Shaping a minibinder against a ferredoxin

The starting design is a helical minibinder of 71 residues that finds no well-defined place on its target, a ferredoxin from Alphaproteobacteria.

The binder begins as: DNAPFSPEGRAFLRALIKAWMNNPNFSLEDIRRVEREFGVSEEEARRYLEEMERSMPAYSYIISNLLRLLD

The target sequence is: MSIKEMISEHPQVGADYNEQLAETVKHAMYCAAICNSCVDACNAESGDMSECIRKCSDCSDICQAVSTVAARRTHGNTVVIKSLLEACIIACKVCAEECAKHDNAHCRRCEKMCRECMEDCVKALEGMVEKANA

The two are predicted to dock like this:
Amino acid sequence: MSIKEMISEHPQVGADYNEQLAETVKHAMYCAAICNSCVDACNAESGDMSECIRKCSDCSDICQAVSTVAARRTHGNTVVIKSLLEACIIACKVCAEECAKHDNAHCRRCEKMCRECMEDCVKALEGMVEKANA
Amino acid sequence: DNAPFSPEGRAFLRALIKAWMNNPNFSLEDIRRVEREFGVSEEEARRYLEEMERSMPAYSYIISNLLRLLD
């Protein structure tokens, strides 16, 4: 069973449950976990990783909020979801750019996940504009 | 097909956002490059961004910063 299947069966979403947003919920969960692990890995490094720690911490928290809030579809909570998606795009961009400065395996993996999550959030927002205008 | 975006406007805006996402030093020159790639005039580009900002208030931080580069 997947989060996509769970959301598709929600009584208020109907046939067009915004599949891209559901996919984004899943990837935000992974991104939050990867960023959180990257924070801990940065704390284990001997060099100055303070900016990476700061930015990965922020990104982890915002992605976690996306994964929980965007899974909820009751009563059209689209304004809050859209706002979180924009914050997530920005947090992922900043985090990926910071991680790209470091040649650590955990930073390279975190950068990749953040770039993927950022792209998913943009696609999800596009789909929500279509629903809002319908 | 202008509300919120035509197929041409959507393609241009998607390319513009993708360019912004991938360039930490994104500038007006990048906007002009994407305009040329898509055959979009400076006036059309501004109109597309203003329409997107109006249609997606929660998305407005990114779009507002892009509009500021056009000033």

All structures and outcomes here are computed, and none has been tested in the laboratory. Each trial makes substitutions in the template, meaning the best binder so far.

The first trial, M56G/Y59F/S64R, changes two loop residues and one in helix 4, none with a reliable contact yet. Does it strengthen or weaken the predicted complex? It strengthens it, and the variant becomes the template. The binder now settles with F59 against target V122, L125 and E126, while its G56 and R64 make no lasting contact. Losing the tyrosine hydroxyl may suit this largely nonpolar patch, though the other substitutions could contribute.

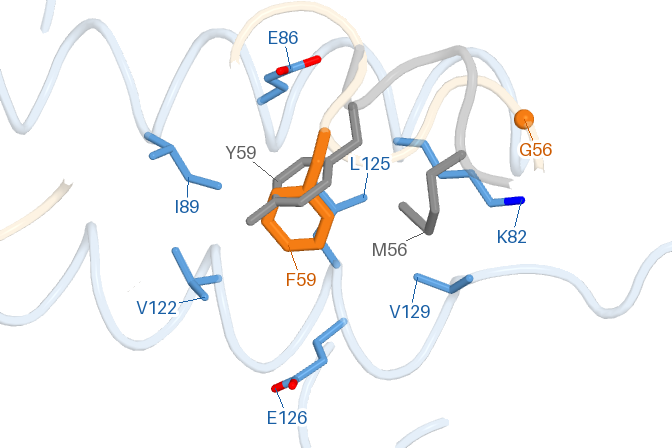
Y59F and M56G, with old side chains in gray, new ones in orange and target residues, including V122, L125 and E126, in blue. Only one of the repeated predictions is pictured each time, with dashes for its possible hydrogen bonds; the text counts only contacts that most of the models share.

Binder F59 lies on that patch, and I62 in helix 4 rests on target E86 and hydrogen-bonds to it through the backbone. With F59Y/I62M, is the binder predicted to become less sticky? Yes, less sticky, so the template stays. The pose becomes uncertain again, which fits a cost for burying the hydroxyl, although M62 may share the blame.

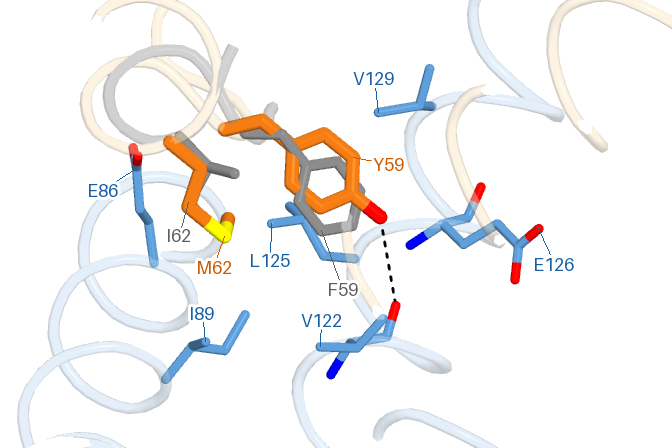
F59Y/I62M with target E86, V122, L125 and E126.

Binder N2, in a loop, touches target K131 and A132; M21 in helix 1 covers target M118, E119 and V122; and the backbone of S60 in helix 4 bonds to target E86. Is N2S/M21D/S60K expected to bind worse? Yes, far worse, and it is dropped. No dependable pose remains. A likely cause is that D21 replaces a greasy side chain with a negative charge beside target E119.

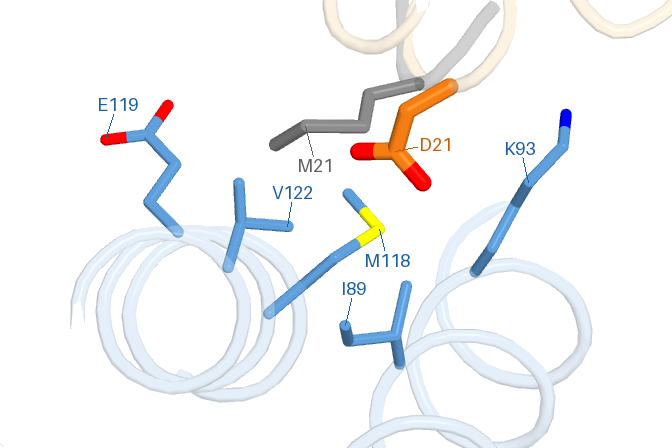
M21D laid onto the template's pose, near target M118, E119 and V122.

Binder A3 sits in a loop without a regular partner on the target. Does A3V strengthen or weaken the modelled complex? It does neither, and A3 is kept. Valine finds no partner either, so its extra bulk probably goes unused.

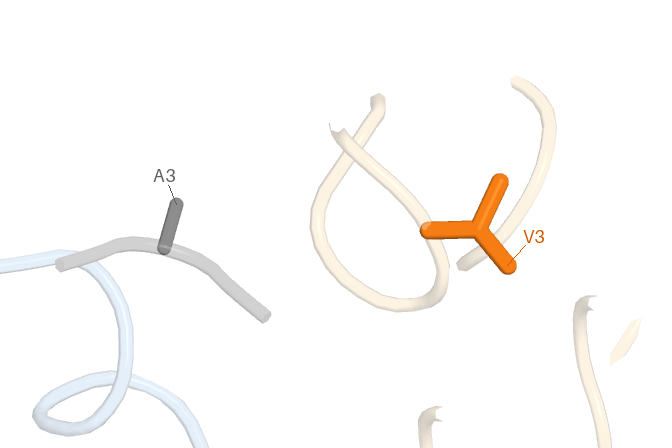
A3V, with the template laid onto the new pose and no target residue near enough to draw.

W20Q/F59H/S60N replaces the helix 1 tryptophan lying on target I89, I90 and K93, the phenylalanine on the nonpolar patch and the serine bonded to target E86. Does predicted stickiness fall? Yes, sharply, and the template stands. The binder has no clear placement, plausibly because both aromatic anchors give way to more polar groups that are costlier to bury.

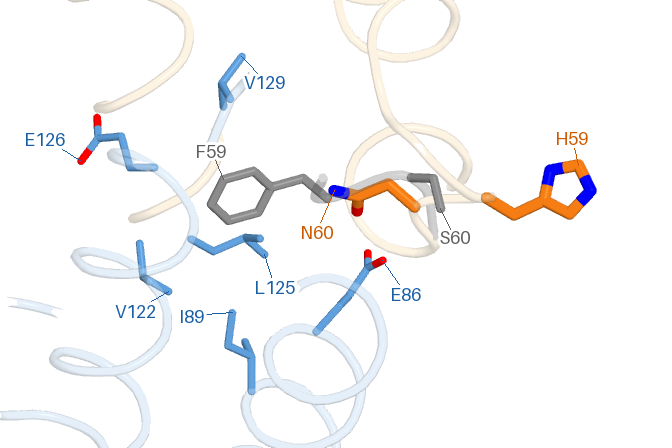
F59H and S60N laid onto the template's pose, near target E86, V122 and L125.

Binder loop residues N2 and P4 both lean on target K131, and N2 also on target A132. Is N2D/P4E expected to bind worse? No, about equally, and it is not kept. D2 only brushes target N133 and E4 has no lasting contact, suggesting that the original contacts add little.

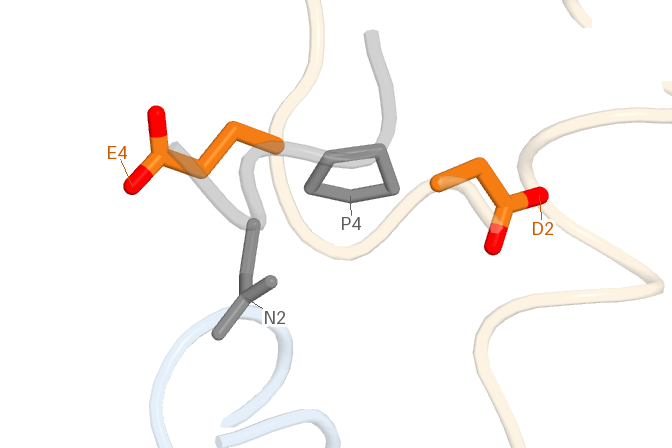
N2D/P4E, with the template laid onto the new pose and no target residue near enough to draw.

Binder loop residue N23 grazes target K93 and E97, while A58, in another loop, nestles against target L125 and V129. Does N23D/A58I strengthen or weaken the predicted complex? It weakens it, so the variant is set aside. Its pose is unresolved. Isoleucine may crowd a spot that fits alanine, or the aspartate may repel target E97.

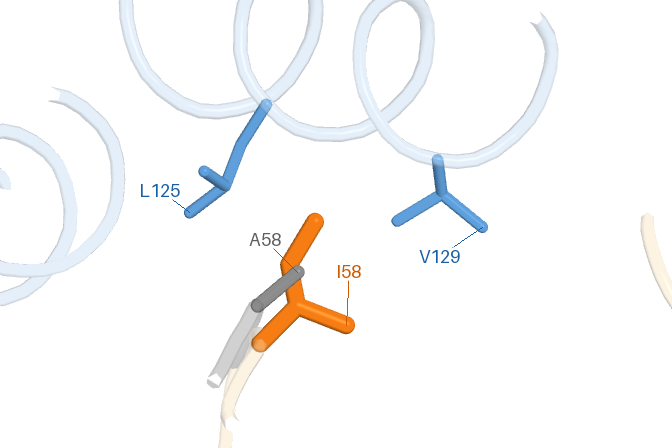
A58I with target L125 and V129.

N2Y/W20E alters the binder residue beside target K131 and A132 and the ring on target I89, I90 and K93. Is the binder computed to be less sticky? Yes, much less, and the variant is discarded. It has no settled pose. Since position 2 has tolerated a change before, the likelier cause is a carboxylate facing the target's isoleucines.

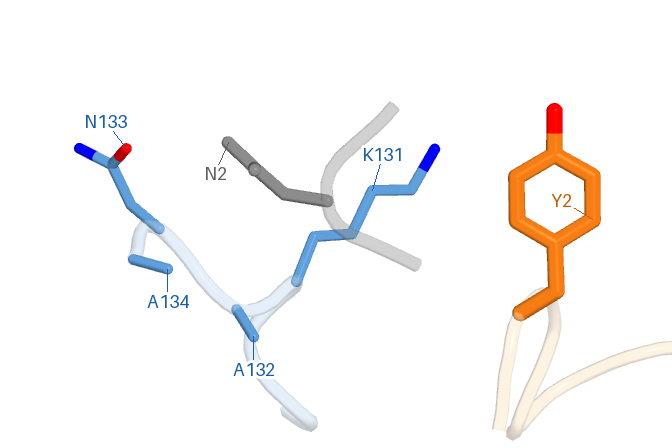
N2Y laid onto the template's pose, near target K131, A132, N133 and A134.

A3M/M21Q/S60D changes the binder's unengaged A3, its methionine on target M118, E119 and V122, and its serine at target E86. Should we expect worse binding? Yes, the prediction is far worse, and the template holds. No reliable pose emerges. Glutamine may be too polar to stand in for methionine, and D60 may repel target E86.

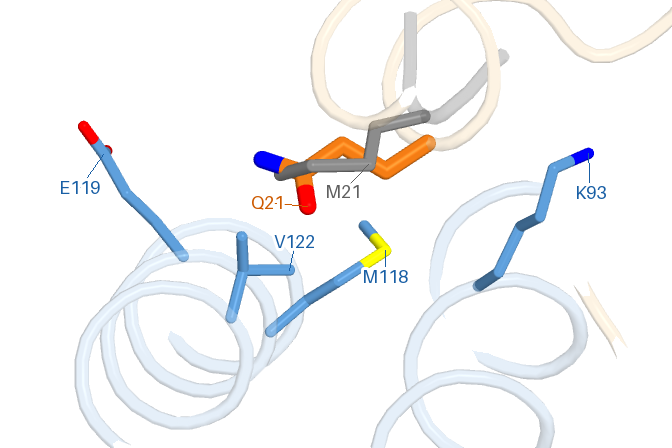
M21Q with target K93, M118, E119 and V122.

Binder R14 in helix 1 forms a salt bridge with target E126, and I62 sits against target E86. Does R14H/I62H strengthen or weaken the predicted complex? It weakens it greatly and is rejected. The placement is uncertain, so contacts cannot show whether the shorter side chain at 14 or the polar ring at 62 matters more.

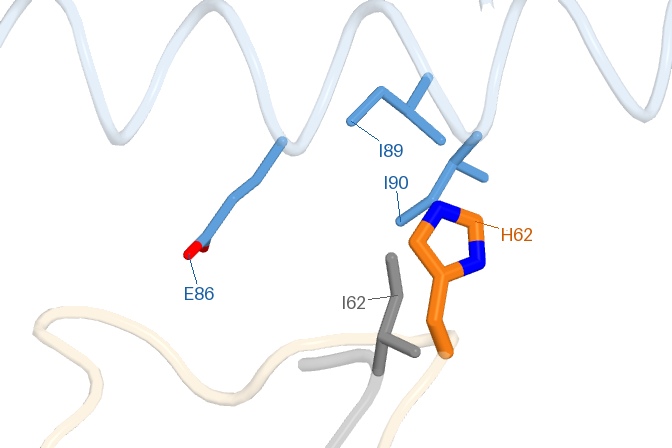
I62H with target E86, I89 and I90.

Binder loop residue F5 has no regular contact, R14 pairs with target E126, and A58 meets target L125 and V129. With F5L/R14D/A58G, is the modelled binder less sticky? No, about equally sticky, so the template is unchanged. L5 stays free, D14 puts like charge near target E126, and G58 skims target K82, E86, L125 and V129. Binder M52 also loses target V129. The contacts do not explain the even result, but it hints that the salt bridge is dispensable and that I62H does the harm in the previous trial.

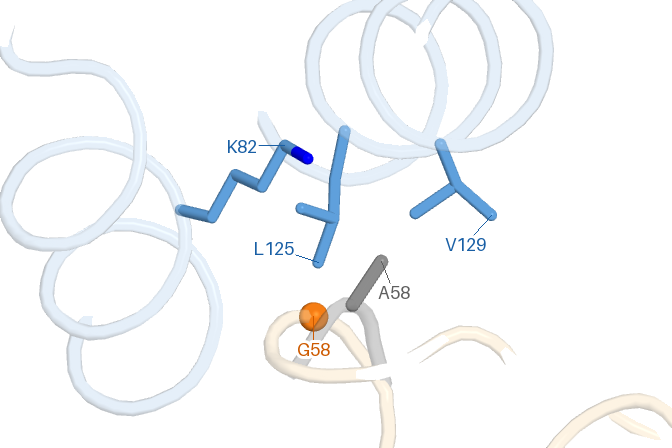
A58G with target K82, L125 and V129.

A58G/S60T trims the alanine on target L125 and V129 and adds a methyl group to the serine bonded to target E86. Is it predicted to bind worse? No, better, and it becomes the template. G58 touches the target lightly and T60 keeps the backbone bond. Binder R10 gains a salt bridge to target E130, while I62 stops resting on target E86. Glycine's flexibility or threonine's branching may help seat this segment, but neither is tested alone.

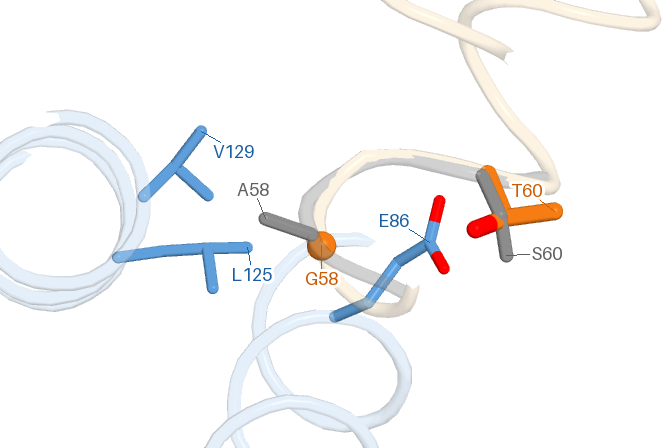
A58G/S60T with target E86, L125 and V129.

Binder K18 in helix 1 just reaches target E119, and F38 in helix 2 has no consistent target contact. Does K18R/F38E strengthen or weaken the computed complex? It strengthens it, and both substitutions carry forward. R18 forms a salt bridge with target E126, E38 stays unengaged, and the bridge from R10 to target E130 lapses. Arginine's broad charged tip may suit this acidic stretch, though an indirect effect of E38 is possible.

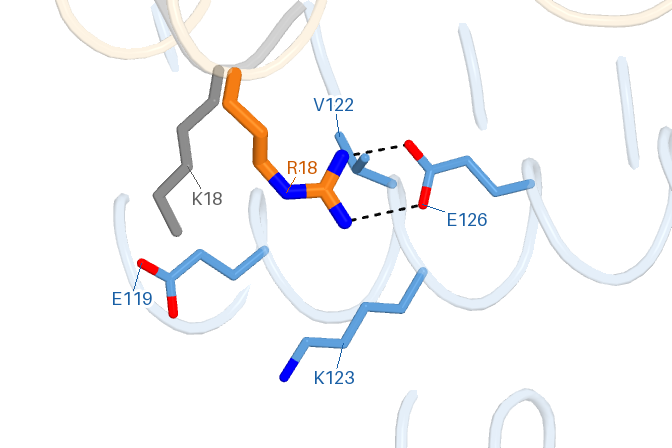
K18R with target E119, V122, K123 and E126.

Binder M21 and F59 share target V122, with target M118 and L125 among their respective neighbors. Does M21V/F59M make the binder less sticky in the prediction? Yes, far less, and the template stays. The pose is no longer defined. Both replacements are nonpolar, so shape probably matters too: valine lacks methionine's reach, and methionine lacks a flat ring.

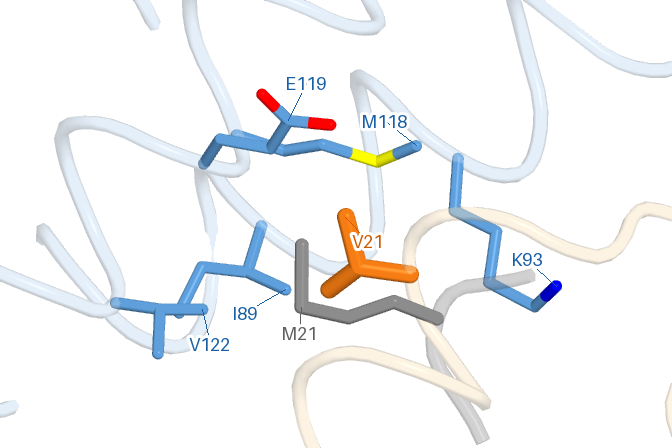
M21V with target I89, K93, M118, E119 and V122.

Binder S55 in helix 3 grazes target V129 and N133, while Y61 in helix 4 lies on target I90 and bonds through its backbone to target E86. Is S55T/Y61K expected to bind worse? Yes, worse, and it is not adopted. T55 has no lasting contact. K61 keeps the backbone bond but lies against target E86, leaving target I90 to binder I62. That arrangement may be a poor replacement for the aromatic ring's cover.

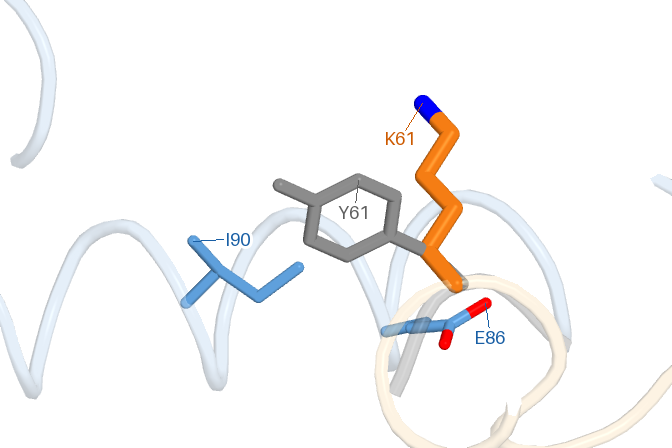
Y61K with target E86 and I90.

Binder N22 in helix 1 makes no sustained target contact. Does N22R strengthen or weaken the predicted complex? It strengthens it, giving a new template. R22 has no steady partner either, but binder F5 now rests on target E130 and binder R14 on target E126. The benefit seems indirect, perhaps from added positive charge near an acidic surface.

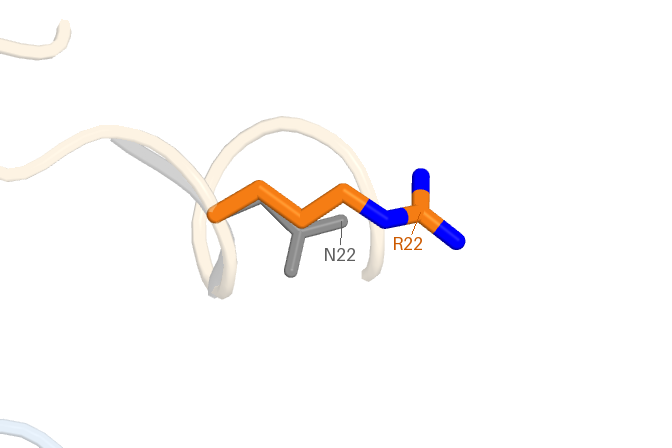
N22R, with no target residue near enough to draw.

This template is the best design overall. It carries K18R/N22R/F38E/M56G/A58G/Y59F/S60T/S64R, has a confidently modelled interface and is predicted to bind far better than the start.

Its sequence is: DNAPFSPEGRAFLRALIRAWMRNPNFSLEDIRRVEREEGVSEEEARRYLEEMERSGPGFTYIIRNLLRLLD

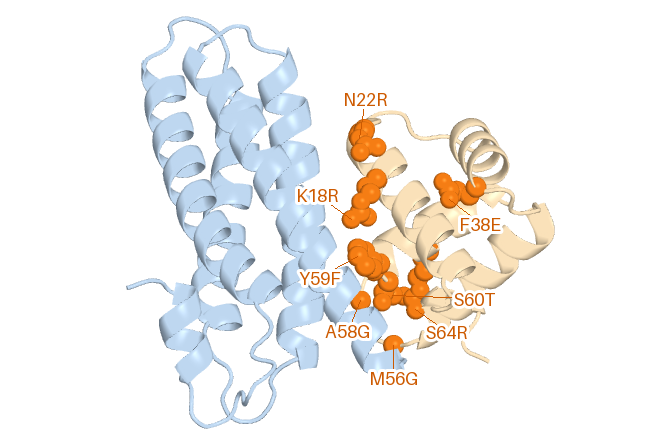
The whole final complex, with the target in pale blue, the binder in pale orange and side chains that differ from the start as orange spheres.

The predictions favor large, well-fitted nonpolar side chains at the center of the interface: binder W20 on target I89 and K93, M21 on target M118, E119 and V122, F59 on target V122, L125 and E126, and Y61 on target I90. They also favor the backbone of binder T60, Y61 and I62 hydrogen-bonding to target E86, with a small residue at binder position 58. Along helix 1 they favor arginine, with R14 and R18 meeting target E126 and R14 also reaching target E130, although R14 appears replaceable.

Changes confined to the binder's first few residues make little predicted difference. What the predictions disfavor, mostly on the evidence of combined substitutions, is polar or charged groups at binder positions 20, 21, 59 and 62, smaller nonpolar stand-ins at 21 and 59, bulk at 58 and loss of the ring at 61.